# Mutating a minibinder against PTS sugar transporter subunit IIA

The target is PTS sugar transporter subunit IIA from Coriobacteriales.

Target sequence: MSAKSNLFFEDTVFVCDRTTQEEVFTEIANKLSLKNYVAPAFLENIIEREKGYPTGMDMSIVDPELPSFAVPHTEVEFVHTRRIVPVKLTTPVEWHSMIDPSQTFPVSFLFMILNDDKEAQVGILAKIMDFVNALGTDRVKELFSMTDTKAIYQFLVDNFPAD

Starting binder: SLQDWFIEVAKRVPSMTEKELSEAIAEVERAGEEEDPKREYAAFMLDYVILLLKMYRELVRRQ

Modelled complex:
Amino acid sequence: MSAKSNLFFEDTVFVCDRTTQEEVFTEIANKLSLKNYVAPAFLENIIEREKGYPTGMDMSIVDPELPSFAVPHTEVEFVHTRRIVPVKLTTPVEWHSMIDPSQTFPVSFLFMILNDDKEAQVGILAKIMDFVNALGTDRVKELFSMTDTKAIYQFLVDNFPAD
Amino acid sequence: SLQDWFIEVAKRVPSMTEKELSEAIAEVERAGEEEDPKREYAAFMLDYVILLLKMYRELVRRQ
């Protein structure tokens, strides 16, 4: 009997080869738009939100070997579904720190948050944070090194805390 | 400012003892309970700081 997270779906796990933040957002937003998971204005708004409110999580403070990640998101008005969209970045991409936006660092993995319920947003992030903490450095490195979308999906549904 | 406070906490993390880390986690968690839950970005920053503190505390505990 396996526990499944209702926040991950196989059709929205991506591996992205783009090398800039804007190119990454453009590729992922196009794929989500083709599936009708986001509104036409989603791309413009997630780019603008990331500029004003960066989501980079510099984990090197904990351990220099711990890879950093980000949690890009935008307002519920632009989103038609509730899920976490994992994105492996095959070439690390520069992100600004959430805490200190003047700092940048390379990011190799995104947990993009798609959410259509304003009251749920903080809870989704908390689950991501609990998951990263529970995995620890070695398992985070394992996850973030994967490049097969089915393997990434299976790892997440096997290890992400159930509701 | 809250952001300045978080920057200063992050700088101190590598020099904190396990006891100091546990106390800081409790303090940040109490502050999060008092925040307006609809102030999304502040809540994100609190959760990120809590993550840093908890993961570093686990590193300290294993030494």

Every structure and every effect on binding described here is predicted by computation, not measured.

## Y41L

Binder Tyr41, in helix 3, rests against target Tyr53 and Met98 and hydrogen-bonds to the target backbone at Pro54 and Met98. Does Y41L weaken predicted binding?

Yes, it does, and the starting design remains the parent. The variant cannot be placed reliably on the target, perhaps because leucine offers neither an aromatic face nor a polar group to this patch.

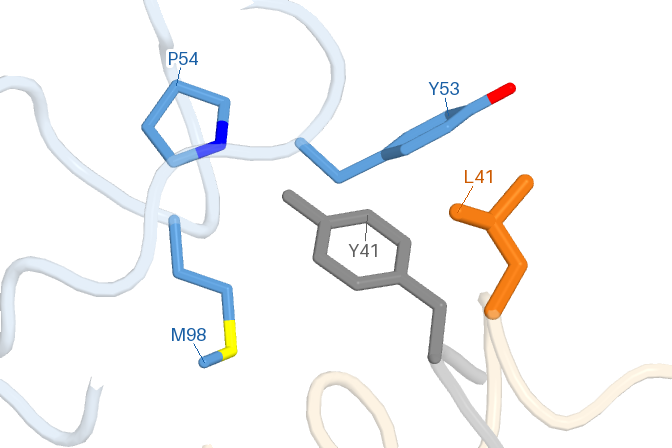
Y41L beside target Tyr53, Pro54 and Met98, with the old side chain gray, the new one orange and target residues blue. Here and below, any dashes link polar atoms that lie close in one sampled model; a bond that most other predictions lack is treated as absent in the text.

## D47L

Binder Asp47, in helix 3, lies against target Leu125. Is D47L good or bad for predicted binding?

Good, and this variant becomes the parent. Leu47 touches target Leu125 and Ala126, while binder Phe44 gains target Val122 and binder Met45 gains target Ile99. Leucine probably suits this nonpolar stretch of helix because burying a carboxylate there strips away water without supplying a partner.

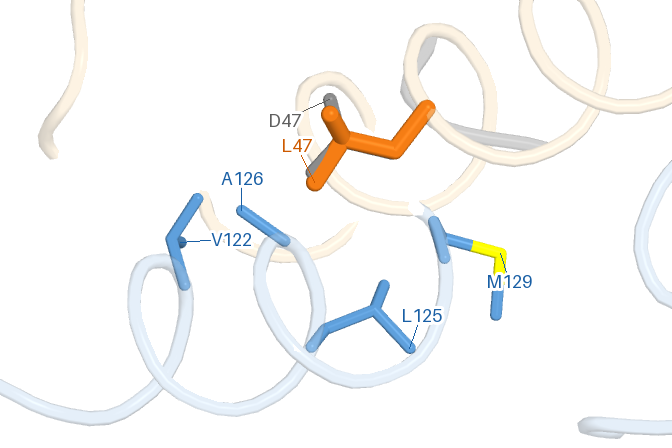
D47L with target Val122, Leu125, Ala126 and Met129.

## Q3Y and E40Q

Binder Gln3, in helix 1, hydrogen-bonds to the backbone of target Ile99. Binder Glu40, in helix 3, forms a salt bridge with target Arg49 and hydrogen bonds with target His73 and Gln121. What is the expected effect of Q3Y with E40Q?

They are expected to diminish binding. Tyr3 finds no lasting contact, and Gln40 keeps only a hydrogen bond to Arg49. The binder shifts, bringing its Glu33 near the like-charged target Glu119 and taking its Ile7 off target Ile99 and Asp100. Lost polar anchors may be responsible, but the two mutations cannot be judged separately.

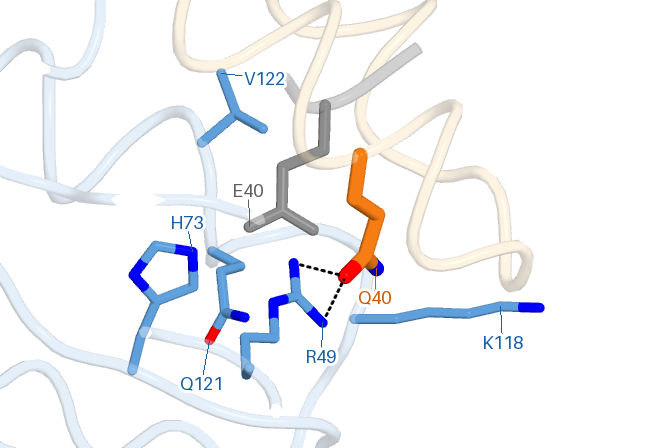
E40Q with target Arg49, His73, Lys118 and Gln121.

## E40W and M55Q

Binder Glu40 pairs with target Arg49, and farther along helix 3, Met55 sits against target Val62, Val132, Asn133 and Gly136. Is the variant with E40W and M55Q worth synthesizing for tighter binding?

No, it is predicted to bind far worse. No dependable bound arrangement emerges. Tryptophan removes a charge partner and glutamine puts an amide in a largely nonpolar site, so either or both could be at fault.

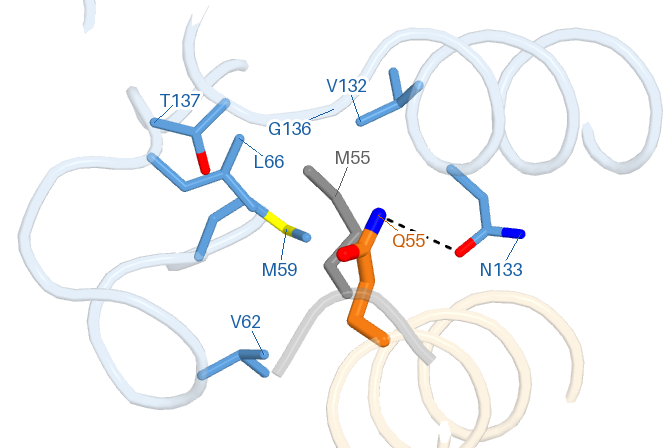
M55Q with target Val62, Val132, Asn133 and Gly136.

## Q3N and L47I

Binder Gln3 bonds to the backbone of target Ile99, and binder Leu47 covers target Leu125 and Ala126. In which direction, if any, do Q3N and L47I move predicted binding?

Downward. Asn3 bonds to the target backbone at Met98 and Ile99, and Ile47 adds target Met129, but binder Leu51 loses target Phe69. These contacts do not clearly explain the decline, and neither mutation can be singled out.

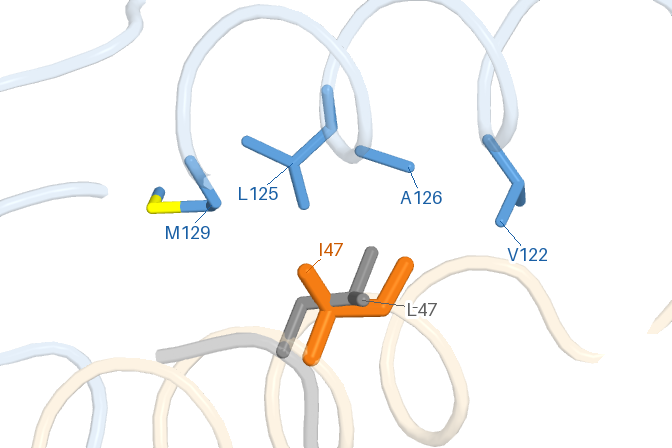
L47I with target Val122, Leu125, Ala126 and Met129.

## L51M

Binder Leu51, in helix 3, nestles among target Met59, Phe69, Met129, Val132 and Asn133. Does L51M weaken binding in the model?

No, predicted binding looks unaffected, and the parent keeps leucine. Met51 retains all those neighbors except Asn133. Binder Met55 takes over from binder Leu52 in touching target Met59, and binder Leu59 reaches target Val62. The pocket seems to accept either nonpolar chain, as their similar sizes would suggest.

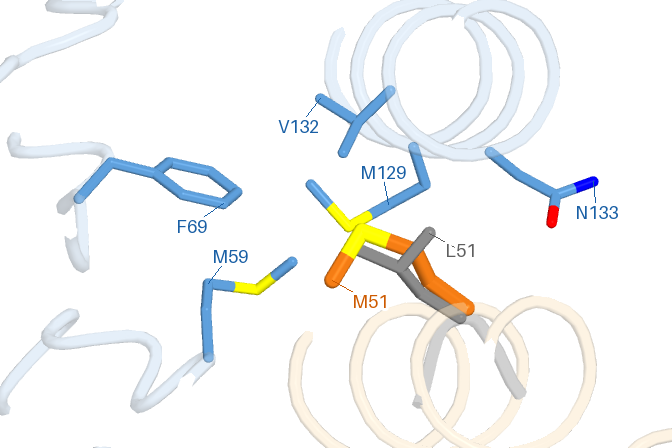
L51M with target Met59, Phe69, Met129 and Val132.

## Y48V

Binder Tyr48, in helix 3, contacts target Met57, Met98 and Ile99 and hydrogen-bonds to the backbone of target Asp58. Good or bad for predicted binding: Y48V?

Very bad. The model gives no trustworthy placement for the binder. Valine is probably too short to span the two target loops that the ring touches, and its side chain cannot form a hydrogen bond.

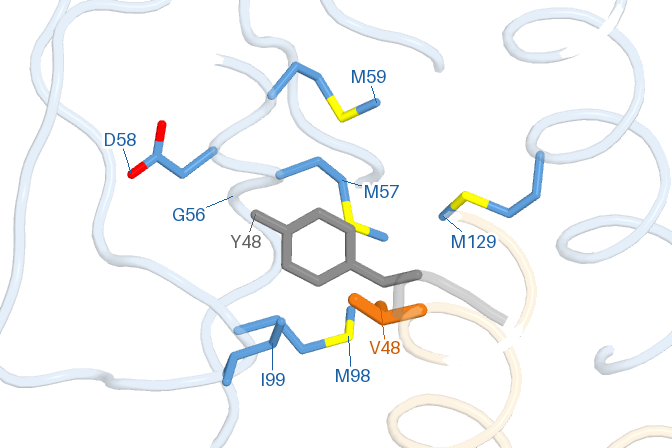
Y48V with target Met57, Asp58, Met98 and Ile99.

## E40L and F44V

Binder Glu40 holds the salt bridge to target Arg49. One helical turn away, Phe44 sits among target Val71, His73, Met98, Ile113, Gln121, Val122 and Leu125. In short, what effect is expected from E40L with F44V?

They are expected to diminish binding greatly, and the binder's position becomes uncertain. Leucine cannot pair with arginine, and valine likely leaves much of the phenylalanine pocket empty, though the share of each mutation is unknown.

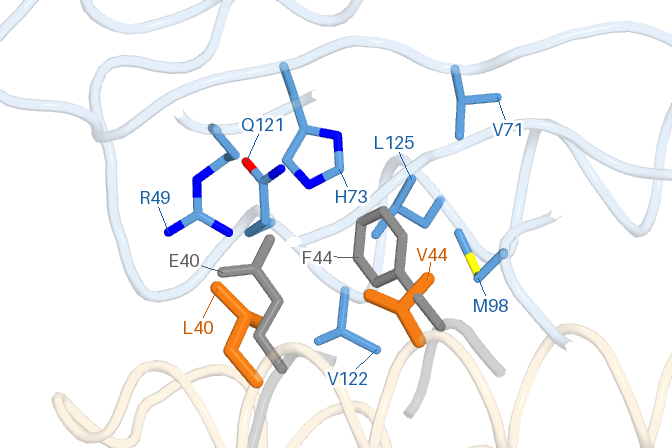
F44V and E40L with target Arg49, Val71, His73, Met98 and Leu125.

## L47Q and Y48W

Binder Leu47 touches target Leu125 and Ala126, while its neighbor Tyr48 meets target Met57, Met98, Ile99 and the Asp58 backbone. If the goal is tighter binding, is L47Q with Y48W worth making?

No, the prediction is weaker binding. Gln47 keeps the same partners. Trp48 lies against target Met57, Asp58, Met59 and Ile99 without the backbone hydrogen bond, and binder Leu51 and Leu52 lose target Phe69 and Met59, respectively. This variant alone cannot distinguish the cost of a polar amide from that of a larger ring.

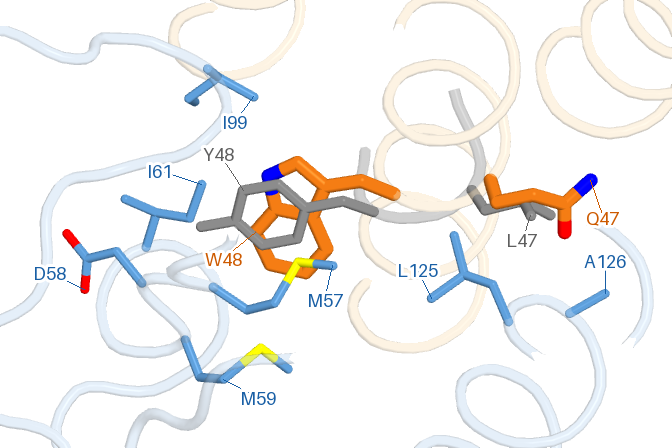
Y48W and L47Q with target Met57, Asp58, Ile99, Leu125 and Ala126.

## Y48W

Here binder Tyr48, which spans target Met57, Met98 and Ile99 and bonds to target Asp58, changes alone. Which way, if at all, does Y48W move predicted binding?

There is no clear change, and the parent keeps tyrosine. Trp48 again touches target Met57, Asp58, Met59 and Ile99, so its broad ring may make up for the missing hydrogen bond. That points to L47Q as the likely liability in the previous variant, consistent with a nonpolar preference at binder position 47.

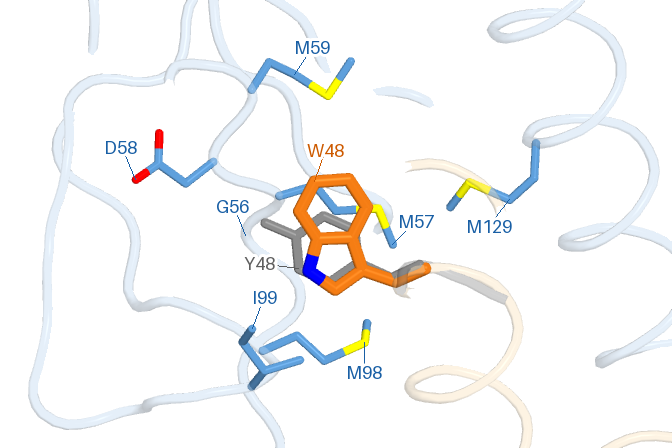
Y48W with target Met57, Asp58, Met59 and Ile99.

## Y48R

The ring of binder Tyr48 lies among target Met57, Met98 and Ile99, with its hydroxyl at the backbone of target Asp58. Is Y48R predicted to weaken binding?

Yes, severely, and no reliable complex is modelled. A nearby aspartate might seem to invite arginine, but the parent's bond is to its backbone and the surrounding contacts are nonpolar. A flexible, charged chain probably substitutes poorly for a large ring there.

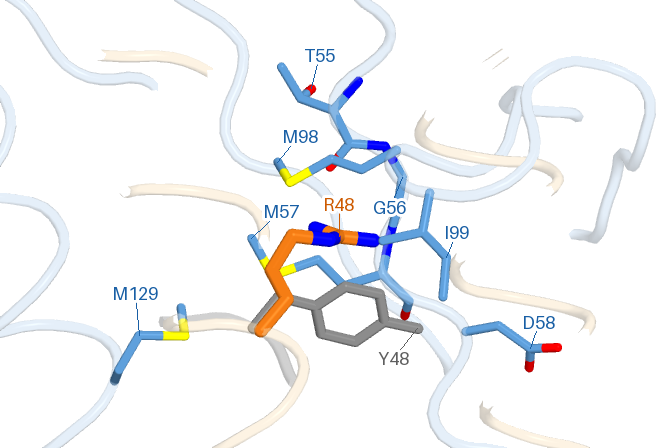
Y48R, laid onto the parent's pose, with target Met57, Asp58, Met98 and Ile99.

## Y56T

Binder Tyr56, late in helix 3, leans on target Ile61 and Val62. Is Y56T good or bad for modelled binding?

Bad. Thr56 only grazes Val62, suggesting that it is too short for this site. Contacts also change farther away: binder Ile7 leaves target Ile99 and Asp100, binder Leu51 leaves target Phe69, and binder Glu35 approaches both Lys118 and the like-charged Glu77 on the target.

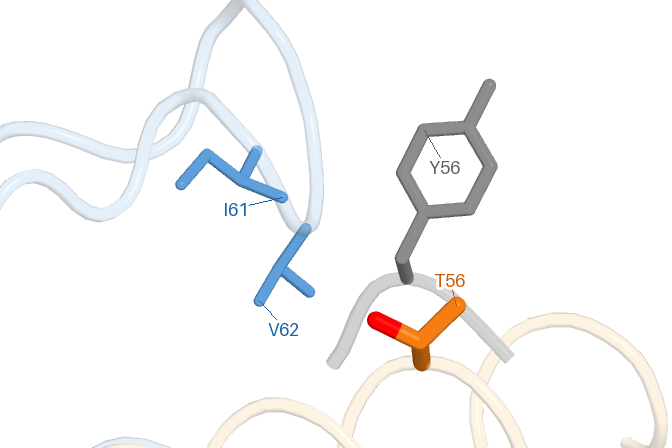
Y56T with target Ile61 and Val62.

## V13E and Y48F

Binder Val13, in helix 1, touches target Ile61, and binder Tyr48 bonds to the target Asp58 backbone from its nonpolar site. What should V13E with Y48F be expected to do?

The pair is expected to diminish binding sharply, leaving no credible bound structure. Glutamate brings charge to a nonpolar contact, and phenylalanine lacks the bonding hydroxyl. Since tryptophan is tolerated without that bond, it would be unsafe to blame the hydroxyl alone.

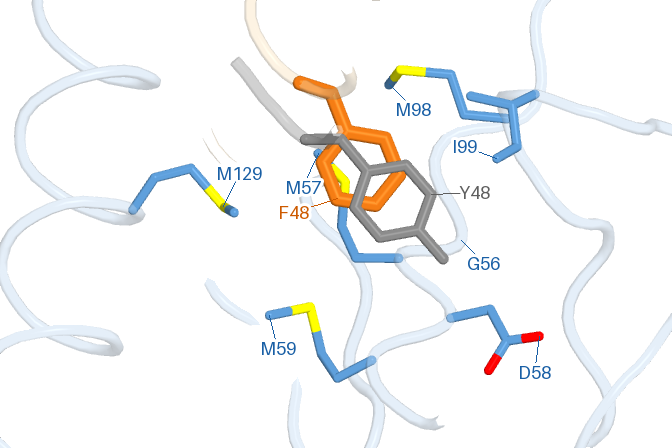
Y48F with target Met57, Asp58, Met98 and Ile99.

## F6L

Binder Phe6, in helix 1, presses against target Ile99. Is the F6L variant worth synthesizing in pursuit of tighter binding?

Yes, it is predicted to bind far better, and it becomes the parent, carrying D47L along. Leu6 itself hardly reaches Ile99. Binder Val49, Met55 and Leu59, however, gain target Ile99, Thr137 and Val62, respectively, while binder Glu40 loses its hydrogen bond to target Gln121. The smaller side chain may let helix 3 settle more closely, although the contacts do not fully explain so large a gain.

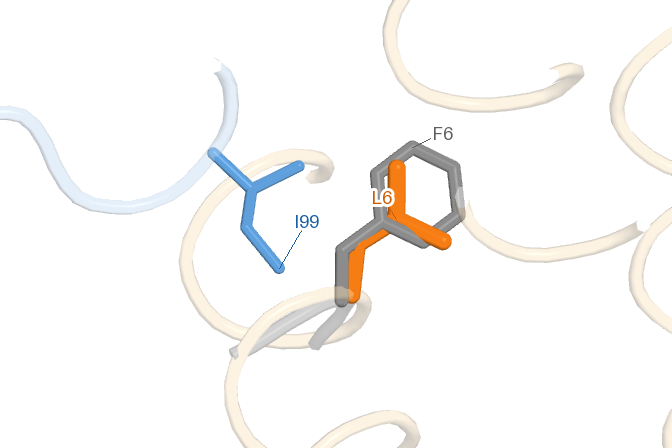
F6L with target Ile99.

## Y41W

In the new parent, binder Tyr41 touches target Tyr53 and Met98 and bonds to the latter's backbone. What is the direction of any predicted change in binding with Y41W?

There is essentially none, so tyrosine stays. Trp41 loses the hydrogen bond but covers target Tyr53, Pro54 and Met98. Its extra aromatic surface plausibly offsets the loss.

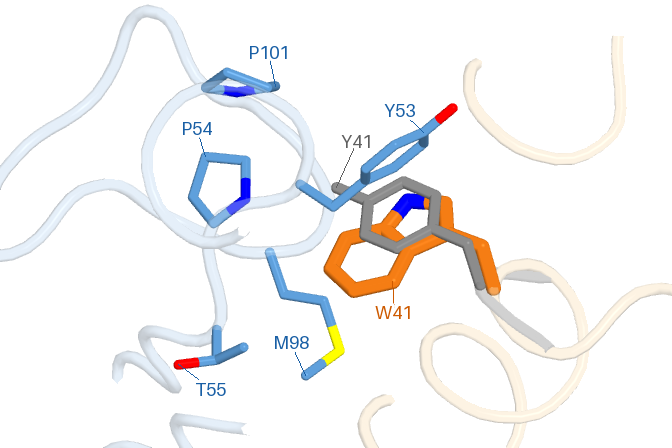
Y41W with target Tyr53, Pro54 and Met98.

## Y41N

Binder Tyr41, with its ring against target Tyr53 and Met98, now gives way to a small amide. Does Y41N weaken predicted binding?

No, it looks unaffected, and the parent is retained. Asn41 touches target Tyr53 and hydrogen-bonds to target Arg49, and binder Glu40 regains its bond to target Gln121. Either a ring or a polar contact seems to serve here. Leucine offers neither, though its result comes from an earlier parent.

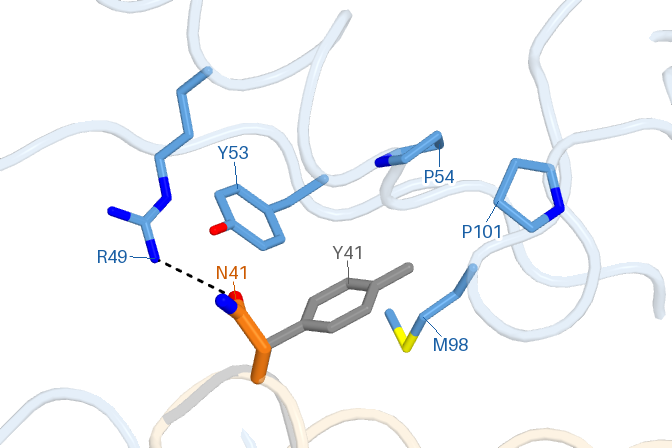
Y41N with target Arg49, Tyr53 and Met98.

## G32Y and Y56R

Binder Gly32, in helix 2, has no consistent target contact, and binder Tyr56 rests on target Val62. Are G32Y and Y56R together good or bad for predicted binding?

Good, and both are kept. Tyr32 reaches target Val122, while Arg56 lies along Val62 and hydrogen-bonds to its backbone. Binder Leu52 moves from target Met59 to Val62, binder Met55 picks up Met59, and binder Leu59 gains target Asp63. Arginine seems to have the reach that threonine lacks, but the gain could come from either mutation or both.

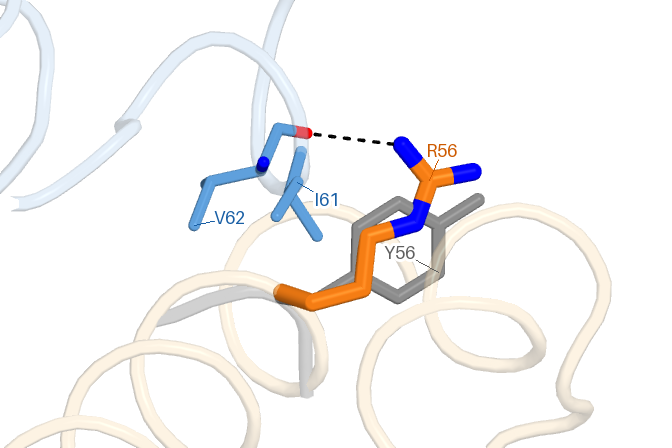
Y56R with target Ile61 and Val62.

## The final design and what the target wants

The best design carries F6L, G32Y, D47L and Y56R. It is predicted to bind far better than the start, and its interface is modelled with confidence.

Final binder: SLQDWLIEVAKRVPSMTEKELSEAIAEVERAYEEEDPKREYAAFMLLYVILLLKMRRELVRRQ

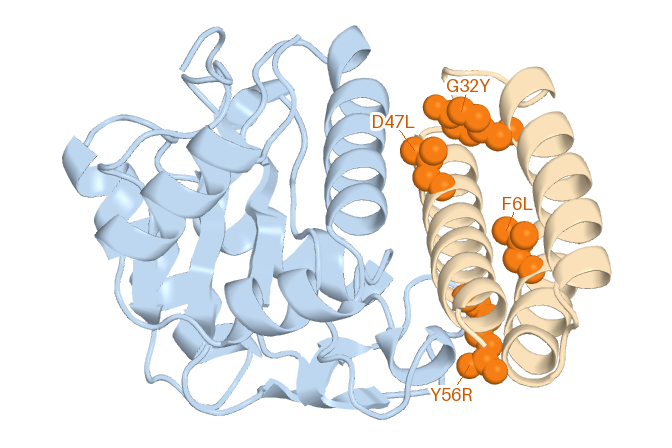
The final complex, with the target pale blue, the binder pale orange and the side chains that differ from the start as orange spheres.

The predictions favor a mostly nonpolar face on binder helix 3. Position 48 needs a large aromatic ring, tyrosine or tryptophan, between target Met57 and Ile99. Position 47 does best with leucine against target Leu125 and Ala126, and position 51 accepts leucine or methionine. Binder Phe44 and Met55 fill largely nonpolar sites, and binder Glu40 pairs with target Arg49. All three look worth keeping, though the evidence comes only from paired mutations.

Around that core, the predictions favor leucine over phenylalanine at binder position 6, an aromatic or hydrogen-bonding side chain at 41, and a long one at 56, with Arg56 and Tyr32 doing well together. They argue against aspartate or glutamine at 47, valine or arginine at 48, leucine at 41 and threonine at 56.